Biochemist: The target is an N-acetylmuramoyl-L-alanine amidase from Clostridium, or possibly one domain of it, and the design is a 70-residue minibinder.

Target: MRIAVRRGYQRTGEDLGAIGLLREVDIAEDYHIELMKQLRALGHEVLDVTPPEAHRSLADSIDYGVDKANDWGADLYISCQTNNYYHRFNGALGSEVLYYKWSSKGKIYAENVEKHLVKIGFRSRGAKGDAKYLIELAKTEMPAIIIKAFFVEASEDVALWRSVGAKGVAEAIAKGLK

Starting binder: QSKFAKDMKLTPAQVKEFFAESRAAYDEEKALYEAVKKREGEDSHEAKFLKSVIEAIEAAMRYMEASVNQ

Predicted starting complex, target first:
Amino acid sequence: MRIAVRRGYQRTGEDLGAIGLLREVDIAEDYHIELMKQLRALGHEVLDVTPPEAHRSLADSIDYGVDKANDWGADLYISCQTNNYYHRFNGALGSEVLYYKWSSKGKIYAENVEKHLVKIGFRSRGAKGDAKYLIELAKTEMPAIIIKAFFVEASEDVALWRSVGAKGVAEAIAKGLK
Amino acid sequence: QSKFAKDMKLTPAQVKEFFAESRAAYDEEKALYEAVKKREGEDSHEAKFLKSVIEAIEAAMRYMEASVNQ
Repeated sequence: MRIAVRRGYQRTGEDLGAIGLLREVDIAEDYHIELMKQLRALGHEVLDVTPPEAHRSLADSIDYGVDKANDWGADLYISCQTNNYYHRFNGALGSEVLYYKWSSKGKIYAENVEKHLVKIGFRSRGAKGDAKYLIELAKTEMPAIIIKAFFVEASEDVALWRSVGAKGVAEAIAKGLK
Repeated sequence: QSKFAKDMKLTPAQVKEFFAESRAAYDEEKALYEAVKKREGEDSHEAKFLKSVIEAIEAAMRYMEASVNQ
């Protein structure tokens, strides 16, 4: 497949991501890099659609990635993100994968990726057709998913991340795309 | 082909559902933004990010409105 992959968040500007026990941008960067590596090793064509390090709003960062994926003619679009609750949480909150509500192919990808994230130990929040960042799912011209790998404020989610690492998370995602 | 260009054959009920869900998301993020702004100030990292999330929801609603009116 031709897979467009966007790292969520930027280190400057307005699309900075949340800060919990870990910074969302650090986690997203680490597993985004590993995912592209593993997808290429499996024989996929992978385009990094992450905007350059620049001062960009969330909407501008999304539009950059969407426009590149659409122009390239990707078969699948993946946004690498984490989740946040803006409150510390003692325990696990888990993983979720978002898809465009009216995309049957996006739903299948999201369900399979979520299943494999759960297999490596994350609590399941499910695959959801309800997304706060609808522009990324709706404006893409191919099936699109947003991966909310875990909650950066949840102590058990973070402990699991430190145990399985970016490599483990990326492997789970890649298995869900088979 | 674009989900908006080709798959924008949403029923009136689906369009209404989109805006209802987007409005609910907007209201939730706005409440979080106001709380974080009061606690940490509007120039704080979290307040700036939440503002960008709200703007992205607004942009999505504008894009859908334009698409269904075309």

What is the site like?

Structural biologist: It is largely loops, flanked by helices and strands, and mixes aromatic, aliphatic and charged side chains. Every structure and outcome here is computed, and none is measured. Each candidate is compared with the baseline, the best design so far.

Biochemist: Would the binder substitution E46F change binding?

Structural biologist: Yes, it is predicted to weaken it. E46, on helix 3, lies against target A18 and Y86 and hydrogen-bonds to the I19 backbone. Phenylalanine cannot make that side-chain bond, a plausible cause, though the candidate has no reliable pose.

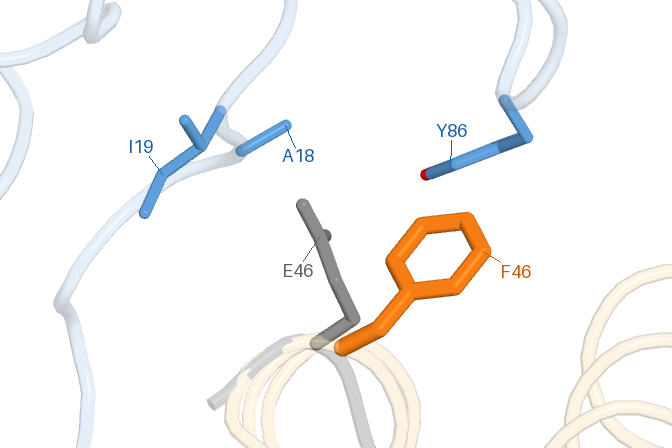
E46F beside target A18, I19 and Y86, with the old side chain gray, the new one orange and target residues blue. The close-ups each come from a single predicted structure, whose polar contacts are dashed; only those that persist from model to model count as bonds in the text.

Biochemist: Say whether E28M/L50F raises binding.

Structural biologist: It doesn't; predicted binding falls sharply. Binder E28, on helix 2, has no steady partner, while L50, on helix 3, rests against target Y86. A larger ring might crowd Y86, but the new pose is uncertain and either substitution could be responsible.

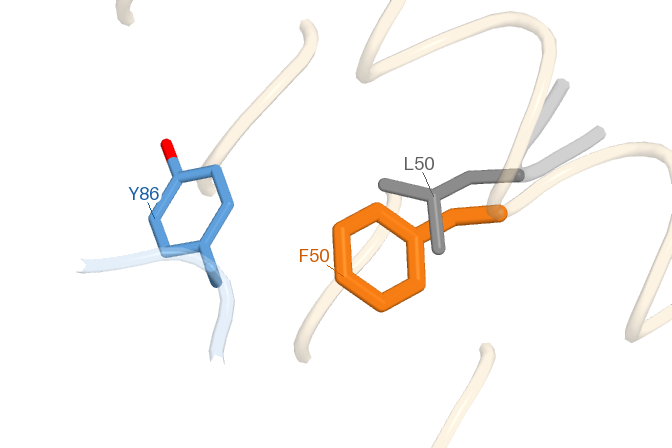
L50F beside target Y86.

Biochemist: Is H45E an upgrade?

Structural biologist: No, a predicted downgrade. H45, on helix 3, touches target L16 and I19 and hydrogen-bonds to the G17 backbone. The candidate cannot be placed confidently, but a carboxylate probably suits those nonpolar neighbours poorly.

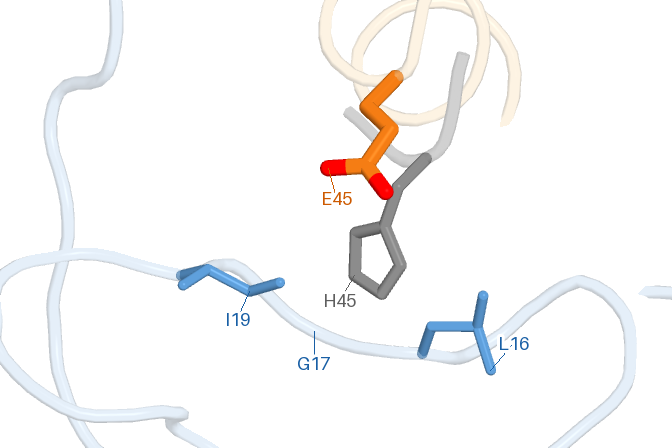
H45E with target L16, G17 and I19.

Biochemist: Is E46N/M61Y a stronger binder than the baseline?

Structural biologist: Yes, it is modelled as far stronger and becomes the baseline. N46 keeps the bond to target I19 and the contact with Y86; binder position 61 has no steady partner before or after. Binder E17 now meets target W102, while A25 touches target K132 and E28 forms a salt bridge with it. A short, neutral amide may fit the I19 backbone better, though the substitutions aren't separated.

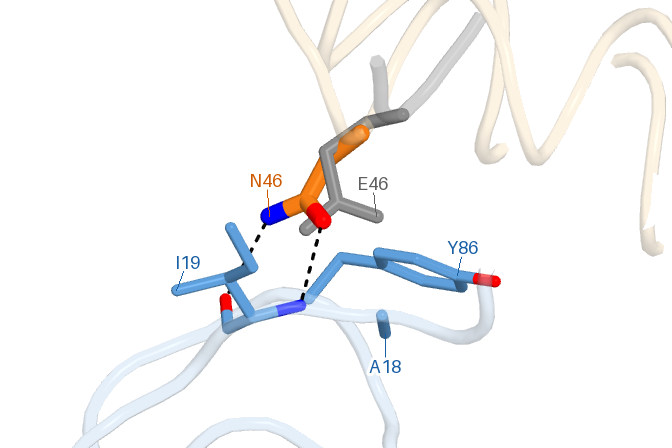
E46N with target A18, I19 and Y86.

Biochemist: What's the verdict on Q14D/S22Y?

Structural biologist: Neutral. Predicted binding is unchanged, so the baseline stays. On helix 2, D14 only grazes target W102, which Q14 lies against, while Y22 reaches target A131 and L134, where serine just brushes L134. The effects may cancel, or both be small.

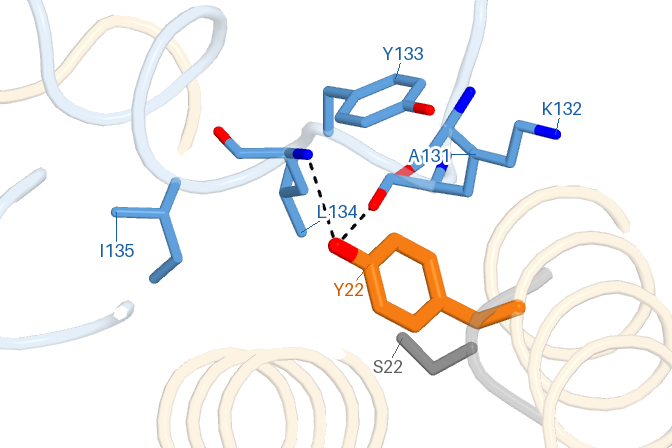
S22Y with target residues A131 through I135.

Biochemist: Would Q14P/N46Y bind any differently?

Structural biologist: Yes, far more weakly by prediction, with no dependable pose. Proline could disturb helix 2 where Q14 meets target W102, and tyrosine may be too bulky to preserve N46's bond to target I19. Either could explain it.

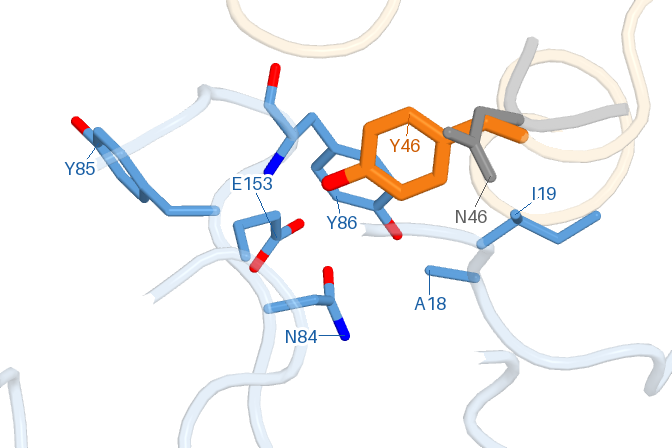
N46Y laid onto the earlier design's pose, near target A18, I19, Y85 and Y86.

Biochemist: Say whether F49Y raises binding.

Structural biologist: It doesn't; computed binding is flat. This helix 3 ring still covers target Y9 and D15 through A18, but leaves L58. The salt bridges from binder E28 and E29 to target K132 disappear, while the binder's N-terminus gains contacts. The hydroxyl seems merely tolerated.

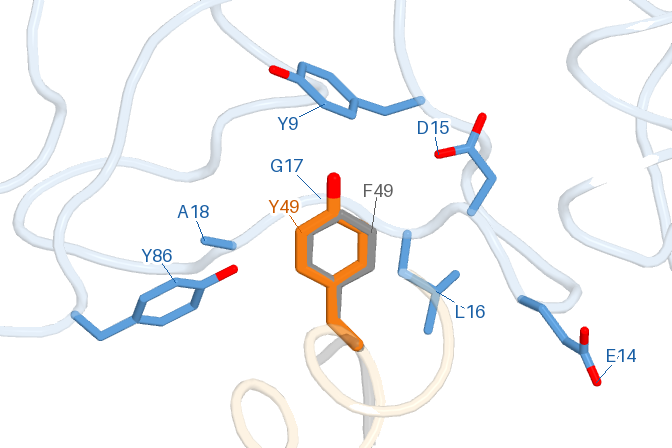
F49Y with target Y9 and E14 through A18.

Biochemist: Is S22V/V53W an upgrade?

Structural biologist: No, more of a predicted sidegrade. V22 touches target A131, and W53, on helix 3, keeps valine's contact with target L58 while adding I62 and Y133. The contacts don't explain why the extra packing brings no gain.

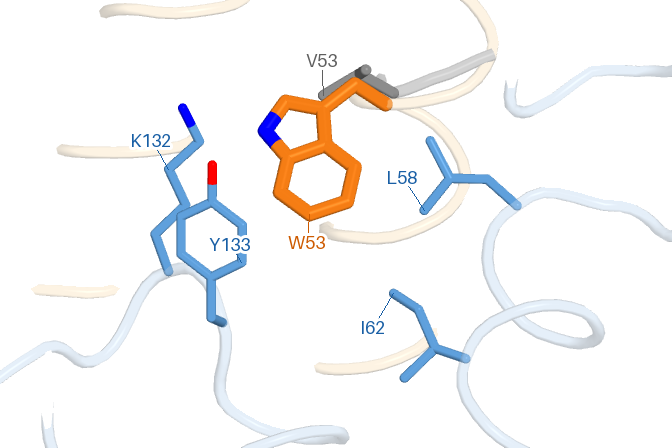
V53W with target L58, I62, K132 and Y133.

Biochemist: Is F18Y a stronger binder than the baseline?

Structural biologist: No, equivalent as modelled. F18, on helix 2, touches target L134; tyrosine also reaches Y100 and W102. The cost of partly burying a hydroxyl might offset that wider contact.

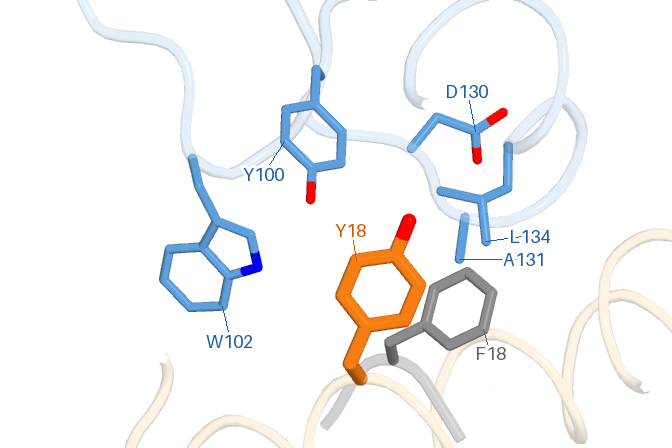
F18Y near target Y100, W102 and L134, with the old binder laid onto the new pose.

Biochemist: What's the verdict on F4K/E29F?

Structural biologist: Unfavourable, with much weaker predicted binding and no trustworthy pose. E29F removes helix 2's E29 salt bridge to target K132, but F49Y loses that too without harm. F4, on helix 1, has no steady target contact in the baseline, so lysine might instead unsettle the binder's fold. The cause remains unresolved.

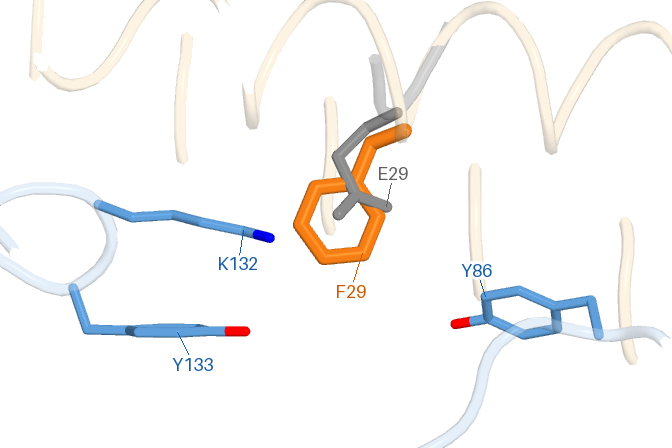
E29F laid onto the earlier design's pose, near target Y86, K132 and Y133.

Biochemist: Would A25L/N46E bind any differently?

Structural biologist: Yes, it is expected to bind far more weakly. L25, on helix 2, touches target K132 as alanine does. E46 stays against target Y86 but loses the I19 backbone bond. Since binder Y61 is still present, this suggests N46 matters, although leucine's bulk could also hurt.

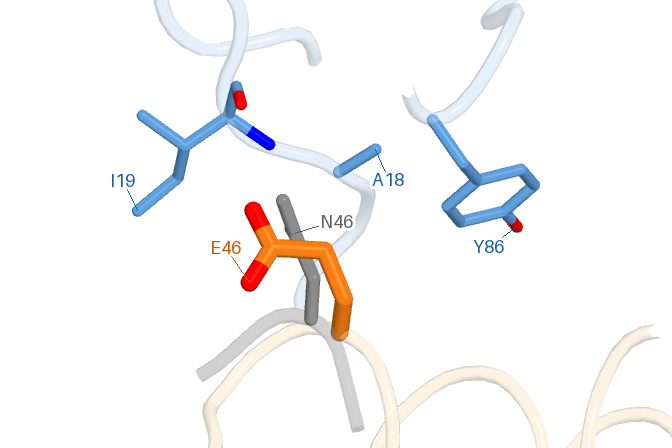
N46E with target A18, I19 and Y86.

Biochemist: Say whether E17I raises binding.

Structural biologist: It doesn't; predicted binding stays level. Isoleucine keeps this helix 2 position against target W102 but gives up the salt bridge to K101, which therefore looks dispensable.

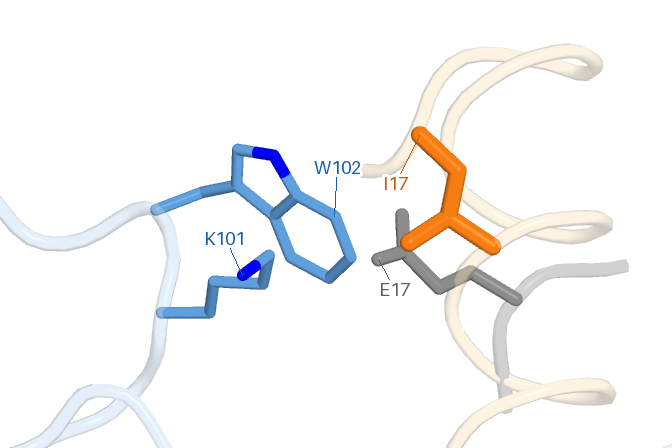
E17I with target K101 and W102.

Biochemist: Is E17A/L32I an upgrade?

Structural biologist: No, a computed sidegrade. A17 lets go of target K101 and W102, while I32, further along helix 2, meets target Y86 as leucine does. New contacts from binder S2 and K3 may compensate, or position 17 may contribute little.

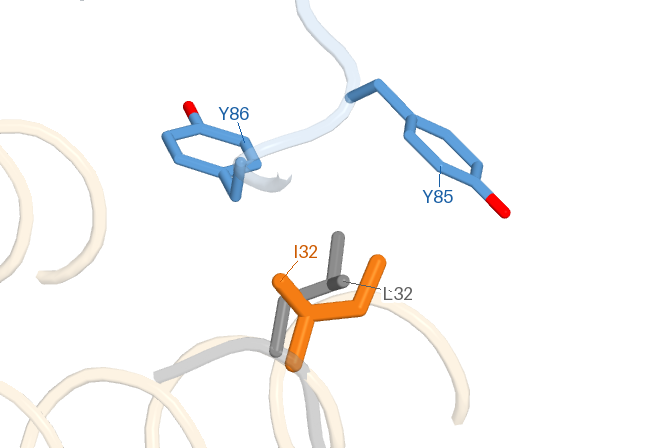
L32I with target Y85 and Y86.

Biochemist: Is Q14I a stronger binder than the baseline?

Structural biologist: No, the prediction is equivalent. Both side chains lie against target W102, so that contact apparently doesn't need glutamine's amide.

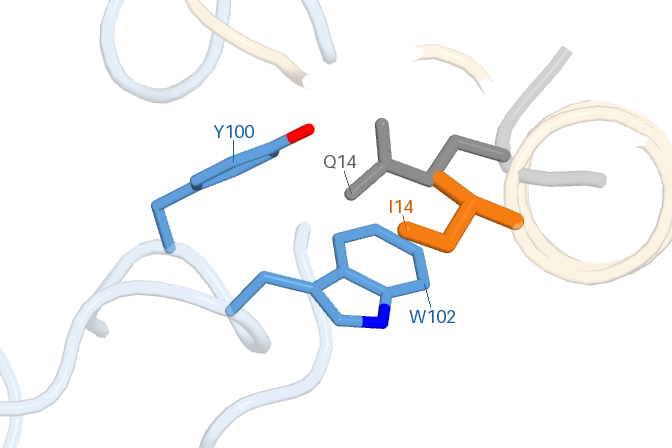
Q14I with target Y100 and W102.

Biochemist: What's the verdict on H45M?

Structural biologist: Neutral, with modelled binding unchanged. Methionine retains target I19 but loses L16 and the G17 backbone bond, while the binder's N-terminus picks up contacts. Set beside H45E, this suggests that packing without a negative charge matters more than the bond.

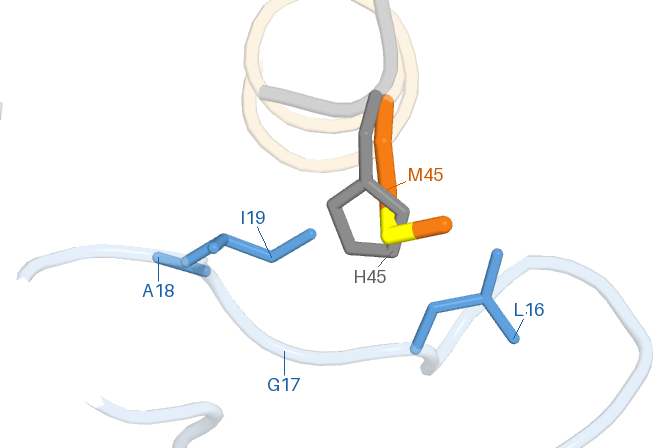
H45M with target L16 through I19.

Biochemist: Would A60G bind any differently?

Structural biologist: Yes, far more strongly by prediction, and it becomes the baseline. A60, on helix 3, has no steady target contact beforehand, and glycine only skims target L134 and I135. Elsewhere, binder F18 gains target K101 and A131, and S22 hydrogen-bonds to the A131 backbone, while binder E17 and E28 lose their salt bridges. Glycine usually costs helix stability, but removing the methyl may let the helices settle closer to the target.

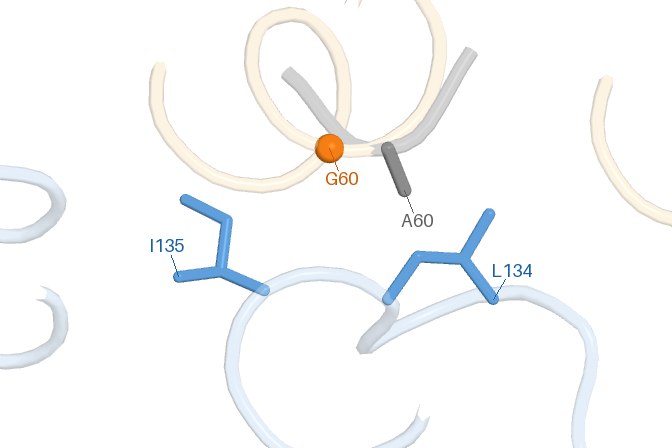
A60G near target L134 and I135, with the old binder laid onto the new pose.

Biochemist: Say whether A25W raises binding.

Structural biologist: It doesn't; it lowers predicted binding. Tryptophan keeps target K132 and adds Y133, but the binder shifts. Its F18 leaves target Y100 and K101, and S22 loses the A131 bond, although E17 regains its salt bridge. The large ring probably wedges helix 2 out of place.

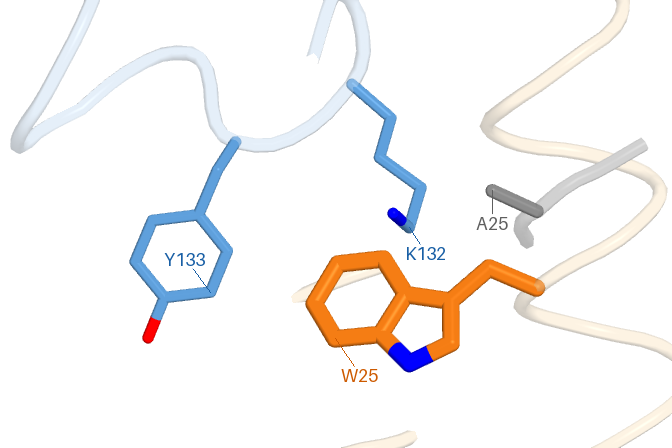
A25W with target K132 and Y133.

Biochemist: Which design comes out best overall?

Structural biologist: The one carrying E46N/A60G/M61Y, with a confidently modelled interface and far better predicted binding than the start.

Final binder: QSKFAKDMKLTPAQVKEFFAESRAAYDEEKALYEAVKKREGEDSHNAKFLKSVIEAIEAGYRYMEASVNQ

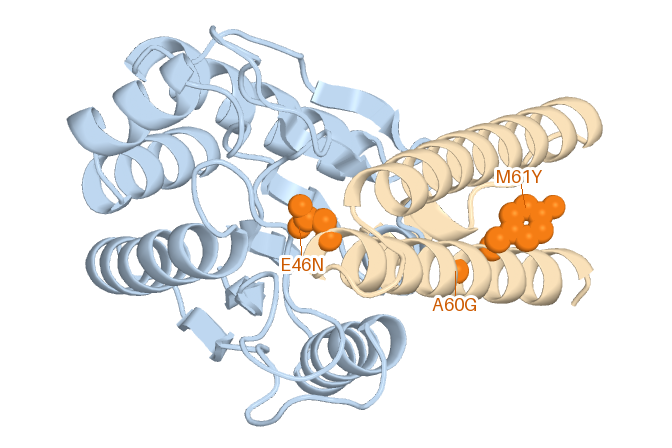
The final complex, with the target pale blue, the binder pale orange and the substitutions E46N/A60G/M61Y as orange spheres.

Biochemist: So what does this target want from a binder?

Structural biologist: On binder helix 3, the predictions favour histidine or methionine at 45 against target I19, and probably asparagine at 46 for the I19 backbone. Phenylalanine or tyrosine at 49 covers the target loop around G17, and glycine is preferred to alanine at 60, opposite target L134 and I135.

On helix 2, the favoured arrangement has an aromatic ring at 18 among target Y100, W102 and L134, serine at 22 bonding to target A131, a small residue at 25 beside target K132, and leucine or isoleucine at 32 on target Y86. Binder L50 shares that tyrosine and is safest kept.

The predictions argue against glutamate at 45, aromatics at 46 and bulk at 25. Q14P, E28M, L50F, F4K and E29F are suspect, but appear only in pairs. Salt bridges from binder 17 and 28 look optional, and a close fit seems to count for more than larger side chains.